Target, Stage V sporulation protein S: METLRVSGKSRPNAVAGAIAALLRTQGEVEVQAIGPAAVNQAVKAIAIARGYIVPDQLDLQTQPAFVKLDLEEEERTAVRFTIASYKTQ

Starting nanobody, numbered sequentially along the chain: QLQLQESGPGLVKPSETLSLTCTVSGGSVLDSRYVWGWIRQPPGKGLEWIGHILAGEFTKYNPSLENRVTISVDTSKNQFSLKLSSVTAADTAVYYCARAIFLKGGGIAVDVRGQGTLVTVSS

Folding the sequences together gives this model.
Amino acid sequence: METLRVSGKSRPNAVAGAIAALLRTQGEVEVQAIGPAAVNQAVKAIAIARGYIVPDQLDLQTQPAFVKLDLEEEERTAVRFTIASYKTQ
Amino acid sequence: QLQLQESGPGLVKPSETLSLTCTVSGGSVLDSRYVWGWIRQPPGKGLEWIGHILAGEFTKYNPSLENRVTISVDTSKNQFSLKLSSVTAADTAVYYCARAIFLKGGGIAVDVRGQGTLVTVSS
Repeated sequence: METLRVSGKSRPNAVAGAIAALLRTQGEVEVQAIGPAAVNQAVKAIAIARGYIVPDQLDLQTQPAFVKLDLEEEERTAVRFTIASYKTQ
Repeated sequence: QLQLQESGPGLVKPSETLSLTCTVSGGSVLDSRYVWGWIRQPPGKGLEWIGHILAGEFTKYNPSLENRVTISVDTSKNQFSLKLSSVTAADTAVYYCARAIFLKGGGIAVDVRGQGTLVTVSS
């Protein structure tokens, strides 16, 4: 499963395009966000991705969870969004 | 229509940083339907994937190189670049930039590749 680490500077439309591409091809993707600004961009991107996959007769579901990441000799708490597509109709 | 052109020095001294740029024409480096990547072929060997960048932001690197590799995008010039630090003679290869797509079932497939540029690591 591919993992996209989103920051507070990430562009929601670009992240949404990446999510849609991975859902179309692999059916799943994980998004990780550290801190409130990154979480905001991740949620926006997920919402936008729903619109991008409508023409493919897909929608998505996601399960946010806390995860601890080991970054540069420091443990950080992040929100992980596990995302899966499913066919509509 | 889509064209990829590698540029950068053909000779790099050991321990220094190899730096290459790929100029994209006929498309956008931010087109998230594609990944933009670097591959290389050492003399007498097969192709080796170095890494790629998705949507100008999300990188994935060959684990054997990841401590030394940076791939980035310059959106104002529609370019993406490779930096490989601490080079040795083993990094001598033809370097190609490429556009690729994700495959159903996993992996990626190159659909457009540049002409390649030889980089020699030598004193």

Every structure and every effect on binding described here is a computer prediction, not a measurement.

## Design 1

Problem: In the binder, Ser32 in CDR1 rests on target Gly17, and Glu57 in CDR2 hydrogen-bonds to target Ser10. In CDR3, Phe102 lies against target Leu22 and Thr25, and Lys104 against Thr25. What do S32T, E57Y, F102Y and K104T do together?

Solution: The predicted effect is negative, so the starting sequence remains the working design. Tyr57 trades Ser10 for a hydrogen bond to the target's Arg5 backbone and covers Val15 and Ala18. Binder Phe58 loses both of these, along with Val6, which suggests that the new ring crowds its neighbor.

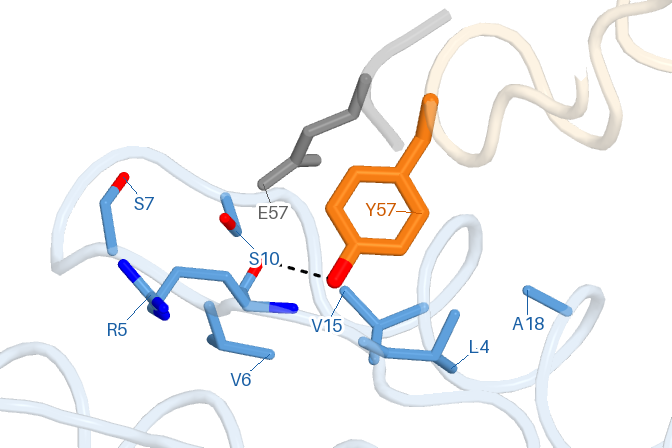
E57Y near target Arg5, Ser10, Val15 and Ala18, with the old side chain gray, the new one orange and target residues blue. In every panel, a dashed line is a polar contact in that particular model; the discussion ignores those that don't recur across predictions.

## Design 2

Problem: Binder Ser32 touches target Gly17, and Phe102 touches target Leu22 and Thr25, while Arg33 and Val35 in CDR1 make no stable contact. How does a design with S32Y, R33E, V35L and F102Y fare?

Solution: It outperforms in silico and becomes the working design. Tyr32 hydrogen-bonds to target Arg11 and leans on Ala14, Glu33 forms a salt bridge with target Arg24, and Tyr102 adds contact with target Glu2. Longer reach and complementary charge probably contribute, though no single change can claim the gain.

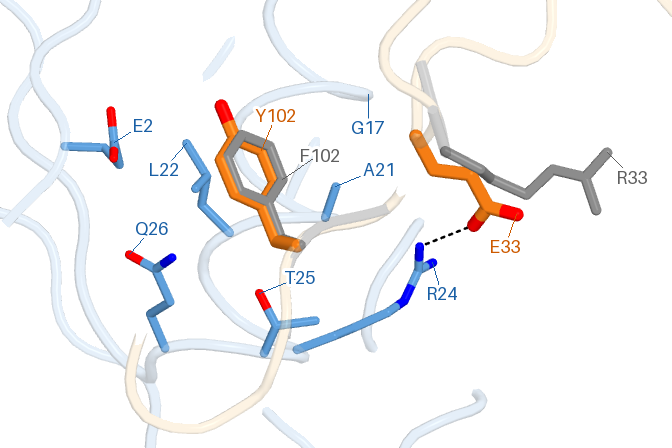
F102Y and R33E with target Glu2, Leu22, Arg24 and Thr25.

## Design 3

Problem: Binder Glu33 pairs with target Arg24. In CDR3, Leu103 grazes target Thr25 and Gln26, and Lys104 rests on Thr25. What follows from E33R, L103F and K104R?

Solution: The combination is expected to hurt and is dropped. The salt bridge disappears, and all three new side chains only brush the target helix. Facing Arg24 with another positive charge is a plausible cost.

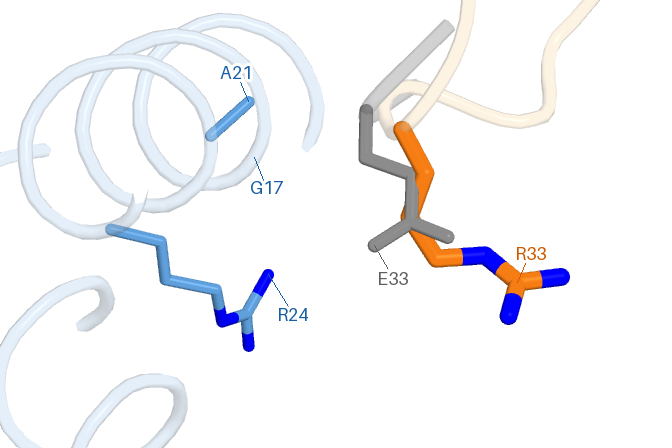
E33R beside target Gly17, Ala21 and Arg24.

## Design 4

Problem: Binder Tyr32 engages target Arg11 and Ala14, while Gly105 in CDR3 skims target Thr25. What is the effect of Y32E with G105N?

Solution: The pair is predicted to diminish binding sharply, and the working design stands. No reliable complex emerges, so the contacts cannot be read. Glutamate might seem suited to Arg11, but losing the ring, or the flexibility of glycine, may matter more.

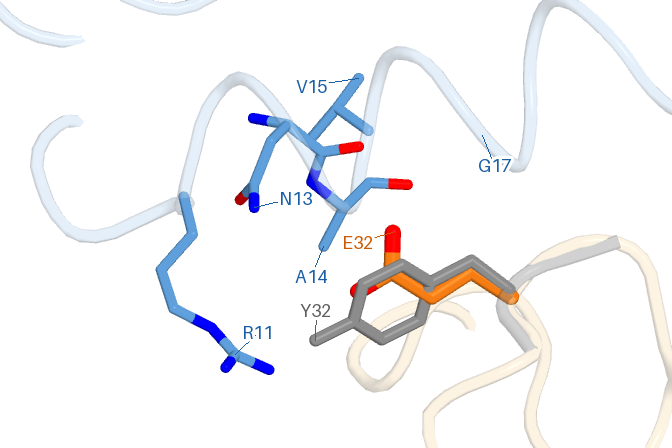
Y32E overlaid on the earlier pose, near target Arg11, Asn13 and Ala14.

## Design 5

Problem: Phe58 in CDR2 sits on the target's strand residues Leu4, Arg5 and Val6 and on helix residue Val15. Binder Glu33 bridges to target Arg24. How do E33D and F58L affect the prediction?

Solution: The design comes out far behind and is set aside, with no dependable placement on the target. Both changes keep the general chemistry while shrinking the side chain, so reach or shape may matter at one or both sites.

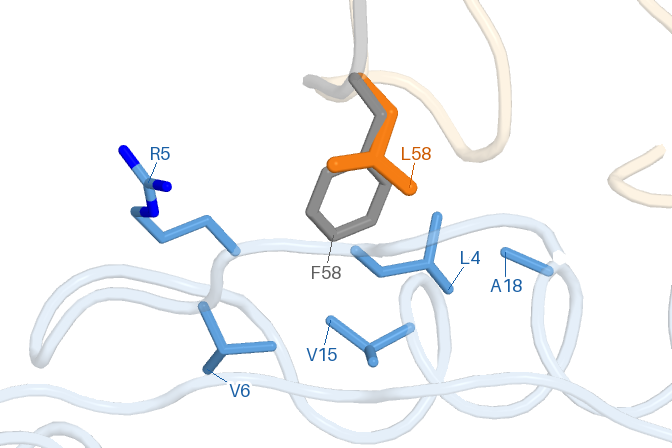
F58L overlaid on the earlier pose, among target Leu4, Arg5, Val6 and Val15.

## Design 6

Problem: Binder Tyr32 meets target Arg11 and Ala14, and Phe58 spans the target strand and Val15. What happens with Y32N and F58L?

Solution: The predicted effect is strongly negative, and neither change is kept. Asn32 touches only target Gly17, while Leu58 holds target Leu4 and Val15 but lets go of Arg5 and Val6. Binder Glu57 shifts its hydrogen bond from target Ser10 to the Arg11 backbone, and Tyr102 leaves target Thr25. The smaller residues seem to reseat the binder, and the new contacts apparently fail to compensate.

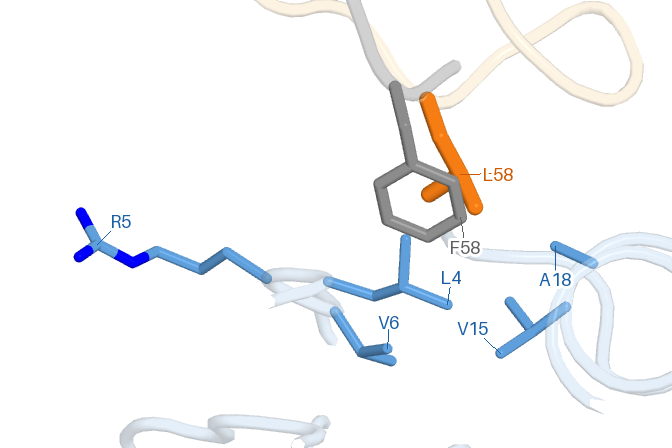
F58L with target Leu4, Arg5, Val6 and Val15.

## Design 7

Problem: The binder places Tyr32 at target Arg11 and Ala14, Phe58 at the strand and Val15, and Tyr102 at Glu2, Leu22 and Thr25. Where do Y32L, F58M and Y102L leave it?

Solution: It underperforms badly in silico, with no trustworthy bound structure, so all three rings stay. The replacements are hydrophobic, which suggests that a greasy surface alone cannot stand in for a flat aromatic face at one or more of these positions.

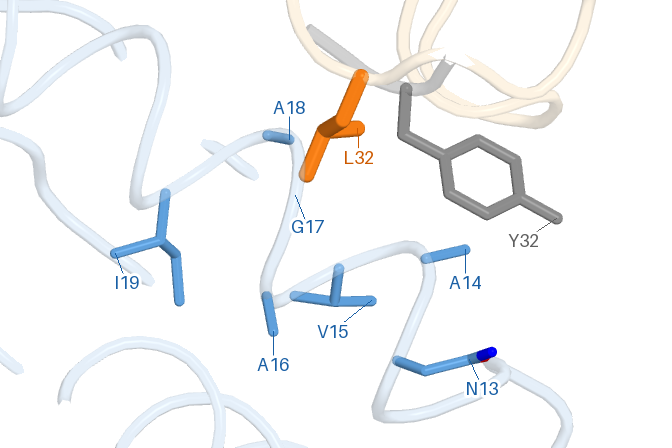
Y32L overlaid on the earlier pose, beside target Asn13, Ala14 and Gly17.

## Design 8

Problem: Binder Phe58 covers the target strand and Val15, and Gly106 in CDR3 lightly touches target Gln26. What do F58L and G106H bring?

Solution: They are expected to hurt greatly and are discarded. The binding mode is unresolved. Every design containing F58L has fallen far behind, which casts suspicion on the leucine, although it always comes with another change.

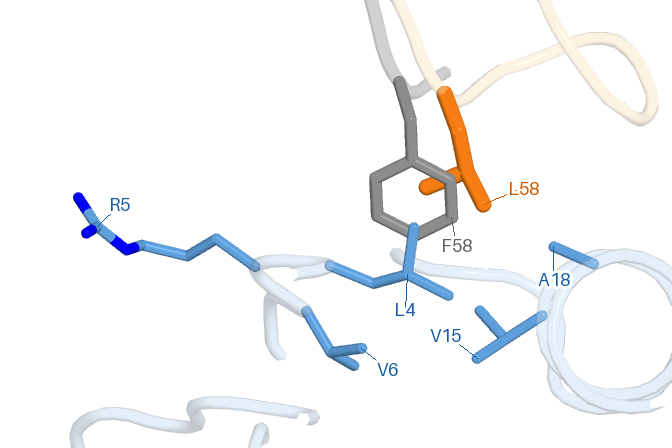
F58L near target Leu4, Val6, Val15 and Ala18.

## Design 9

Problem: Binder Leu30 in CDR1 has no lasting contact with the target, nor do Ile101 and Asp111 in CDR3. What comes of L30E, I101L and D111Q?

Solution: This set is predicted to boost binding, and all three changes enter the working design. Glu30 gains a salt bridge to Arg11 in a target loop, while Leu101 and Gln111 remain without steady partners. The added charge pair is the most visible explanation, but indirect effects from CDR3 are possible.

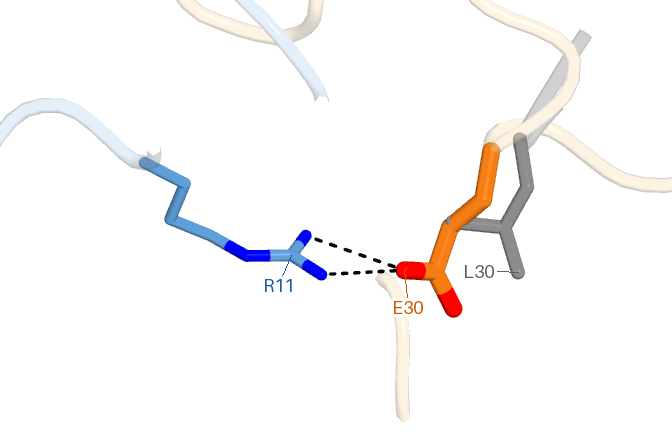
L30E with target Arg11.

## Design 10

Problem: Binder Tyr32 hydrogen-bonds to target Arg11 and now lies over Ala14 and Gly17, and Glu33 pairs with target Arg24. How do Y32S and E33D compare?

Solution: They come out far behind in the prediction and are not adopted. Asp33 preserves the salt bridge, whereas Ser32 retains only target Gly17. That points to the missing tyrosine as the likelier cause, since serine is too short to cover the same stretch of helix.

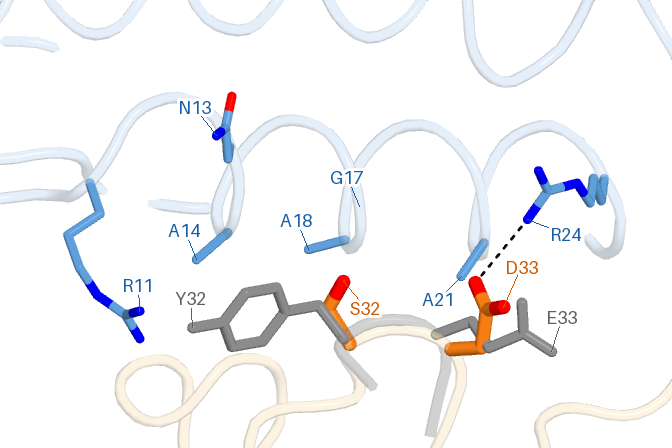
Y32S and E33D with target Arg11, Ala14, Gly17 and Arg24.

## Design 11

Problem: Neither Asp31 in CDR1 nor Gly107 in CDR3 consistently touches the target. What do D31S and G107P do?

Solution: The pair is expected to help and joins the working design. Neither new residue makes a stable contact, so their contacts do not explain the gain. Proline restricts backbone motion and might steady CDR3, but that is conjecture.

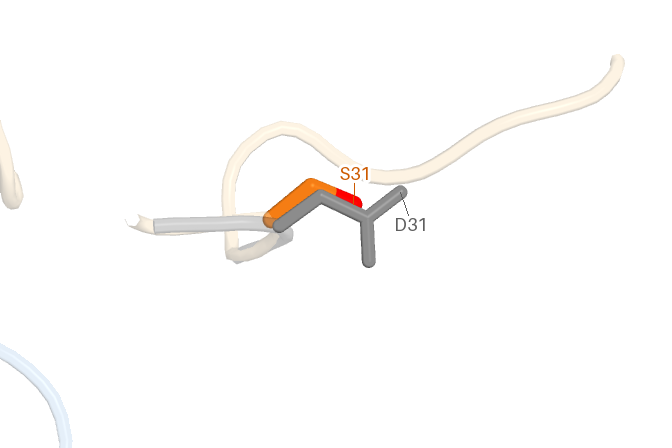
D31S, with no target residue close enough to be drawn.

## Design 12

Problem: In CDR2, Glu57 hydrogen-bonds to target Ser10, and Lys60 forms a salt bridge with target Glu2. What results from E57D and K60V?

Solution: The predicted effect is heavily negative, leaving the working design as it is. The model finds no convincing arrangement of the two chains. Valine cannot make a salt bridge and aspartate may fall short of Ser10, so either change could be responsible.

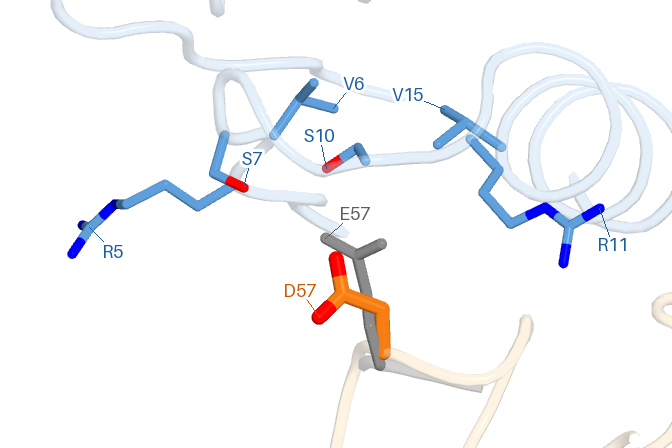
E57D overlaid on the earlier pose, near target Ser7, Ser10 and Arg11.

## Design 13

Problem: Binder Glu57 bonds to target Ser10, and Lys104 now donates a hydrogen bond to the backbone of target Arg24. How does the binder respond to E57H and K104Y?

Solution: It underperforms by a wide margin in silico, and both changes are rejected. Its position on the target is uncertain. Bulky rings may be unable to reproduce the polar links made by these flexible, charged side chains.

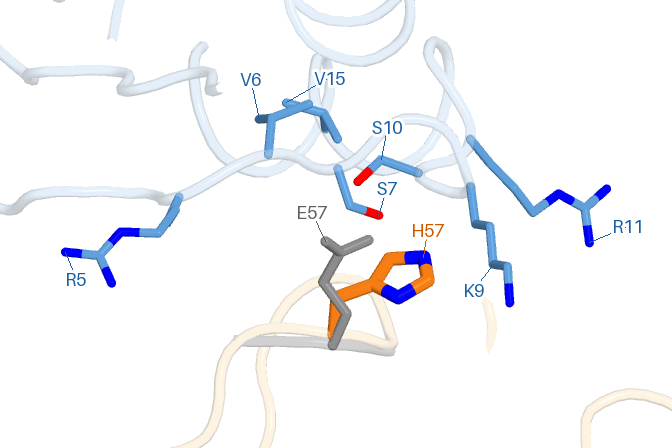
E57H overlaid on the earlier pose, near target Ser7, Lys9, Ser10 and Arg11.

## Design 14

Problem: Binder Glu33 now only brushes target Gly17 and Ala21. Phe58 contacts target Leu4 and Val15, Tyr102 contacts target Leu22 and Thr25, and Gly106 grazes target Thr25 and Gln26. What about E33F, F58K, Y102N and G106Y?

Solution: Together they are predicted to diminish binding severely, and none carries forward. No credible complex is available to inspect. Putting charged or polar groups against two largely nonpolar patches is a likely penalty, though the added rings could also interfere.

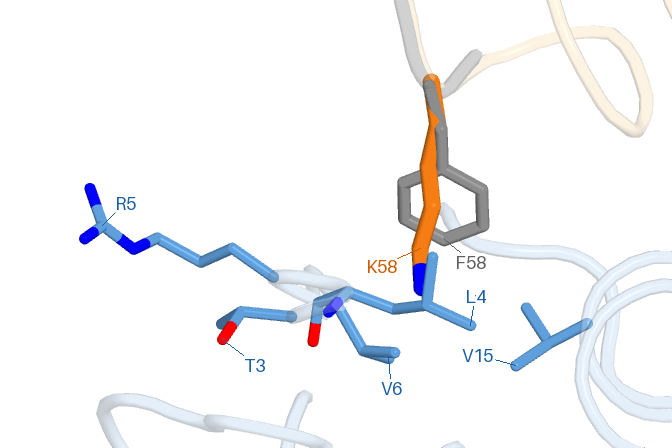
F58K overlaid on the earlier pose, beside target Leu4, Val6 and Val15.

## Design 15

Problem: In CDR2, Leu54 nestles against target Ala18, and Phe58 against target Leu4 and Val15. What is the outcome of L54D with F58Y?

Solution: The pair is expected to hurt substantially and is left out. The prediction settles on no clear binding geometry. Burying a carboxylate or a hydroxyl without a polar partner is costly, and that may happen at either position.

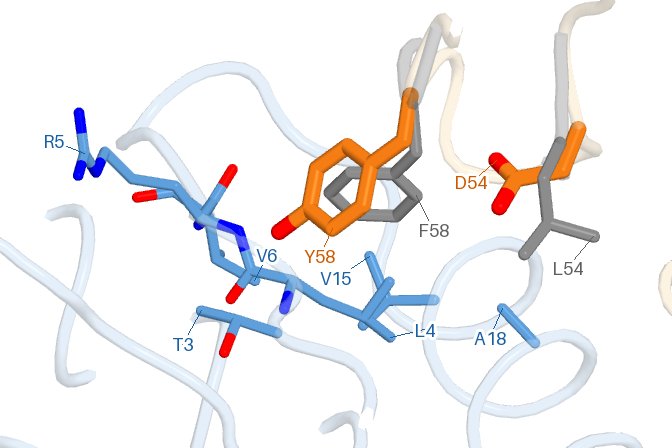
F58Y and L54D overlaid on the earlier pose, with target Leu4, Val15 and Ala18.

## Design 16

Problem: Binder Glu30 pairs with target Arg11, Glu33 skims target Gly17 and Ala21, and binder Pro107 and Gln111 have no steady partners. How do E30S, E33R, P107G and Q111D play out?

Solution: The design comes out far behind in the prediction, so the working design is retained. Ser30 loses the salt bridge, and Arg33 brings positive charge close to target Arg24. Poorer charge matching is a reasonable explanation, possibly compounded by the CDR3 changes.

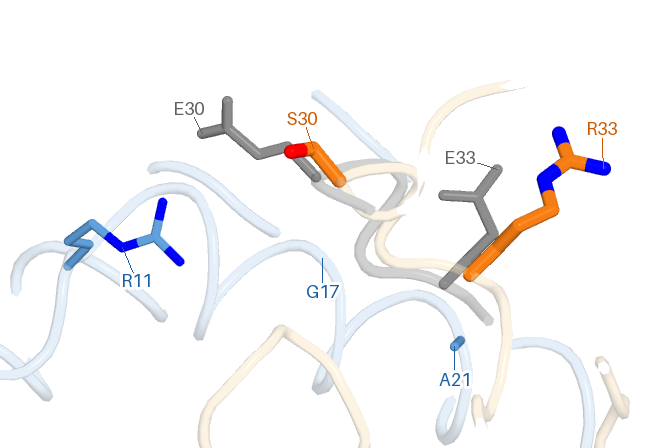
E33R and E30S with target Arg11, Gly17 and Ala21.

## Design 17

Problem: Binder Tyr32 now rests on target Asn13 and Ala14, Glu57 bonds to target Ser10, and Gly106 just reaches target Thr25 and Gln26. What do Y32Q, E57N and G106Y produce?

Solution: The predicted effect is very negative, and the changes are dropped. Without a reliable modelled complex, the cause stays open. Losing the ring at 32, weakening the Ser10 link and crowding the CDR3 loop are all candidates.

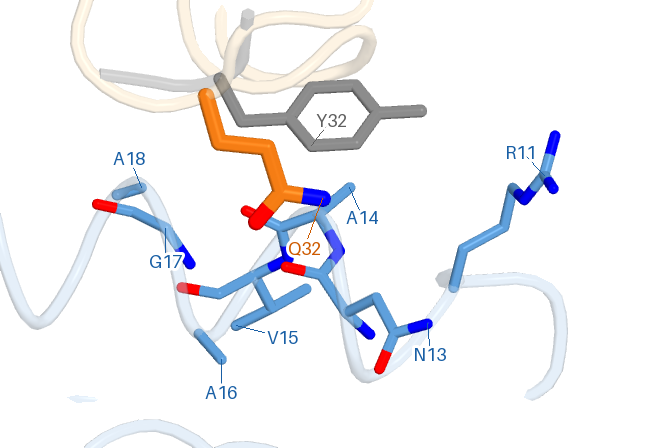
Y32Q overlaid on the earlier pose, beside target Arg11, Asn13 and Ala14.

## What this target wants

The best sequence overall is design 11, which comes out far ahead of the start in the prediction and has a confidently modelled interface: QLQLQESGPGLVKPSETLSLTCTVSGGSVESYEYLWGWIRQPPGKGLEWIGHILAGEFTKYNPSLENRVTISVDTSKNQFSLKLSSVTAADTAVYYCARALYLKGGPIAVQVRGQGTLVTVSS

It carries L30E, D31S, S32Y, R33E, V35L, I101L, F102Y, G107P and D111Q.

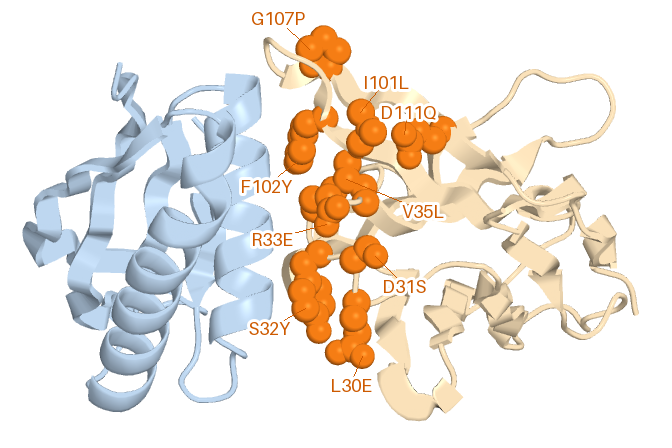
The whole final complex, with the target pale blue, the binder pale orange and side chains that differ from the start as orange spheres.

The predictions favor a nonpolar center in CDR2, with Phe58 on target Leu4 and Val15, Leu54 on target Ala18, and Ala55 on target Ala14. They also favor an aromatic residue toward each end of the target helix: binder Tyr32 at Asn13 and Ala14, and binder Tyr102 at Leu22 and Thr25.

Around this center, the preferred residues are polar partners with enough reach. Binder Glu30 pairs with target Arg11, Lys60 with target Glu2, and Glu57 with target Ser10. Binder Lys104 and the Gly105 backbone hydrogen-bond to the target backbone at Arg24 and Thr25, respectively. Designs with glutamate at binder position 33 fare better than those that restore arginine, although its salt bridge does not persist in the best design.

Because changes always come in groups, these preferences are inferences. The predictions argue against removing the rings at binder positions 32, 58 and 102, adding polarity at 54 or 58, replacing Glu57 or Lys60, enlarging Gly105 or Gly106, and placing a positive charge at 33 opposite target Arg24.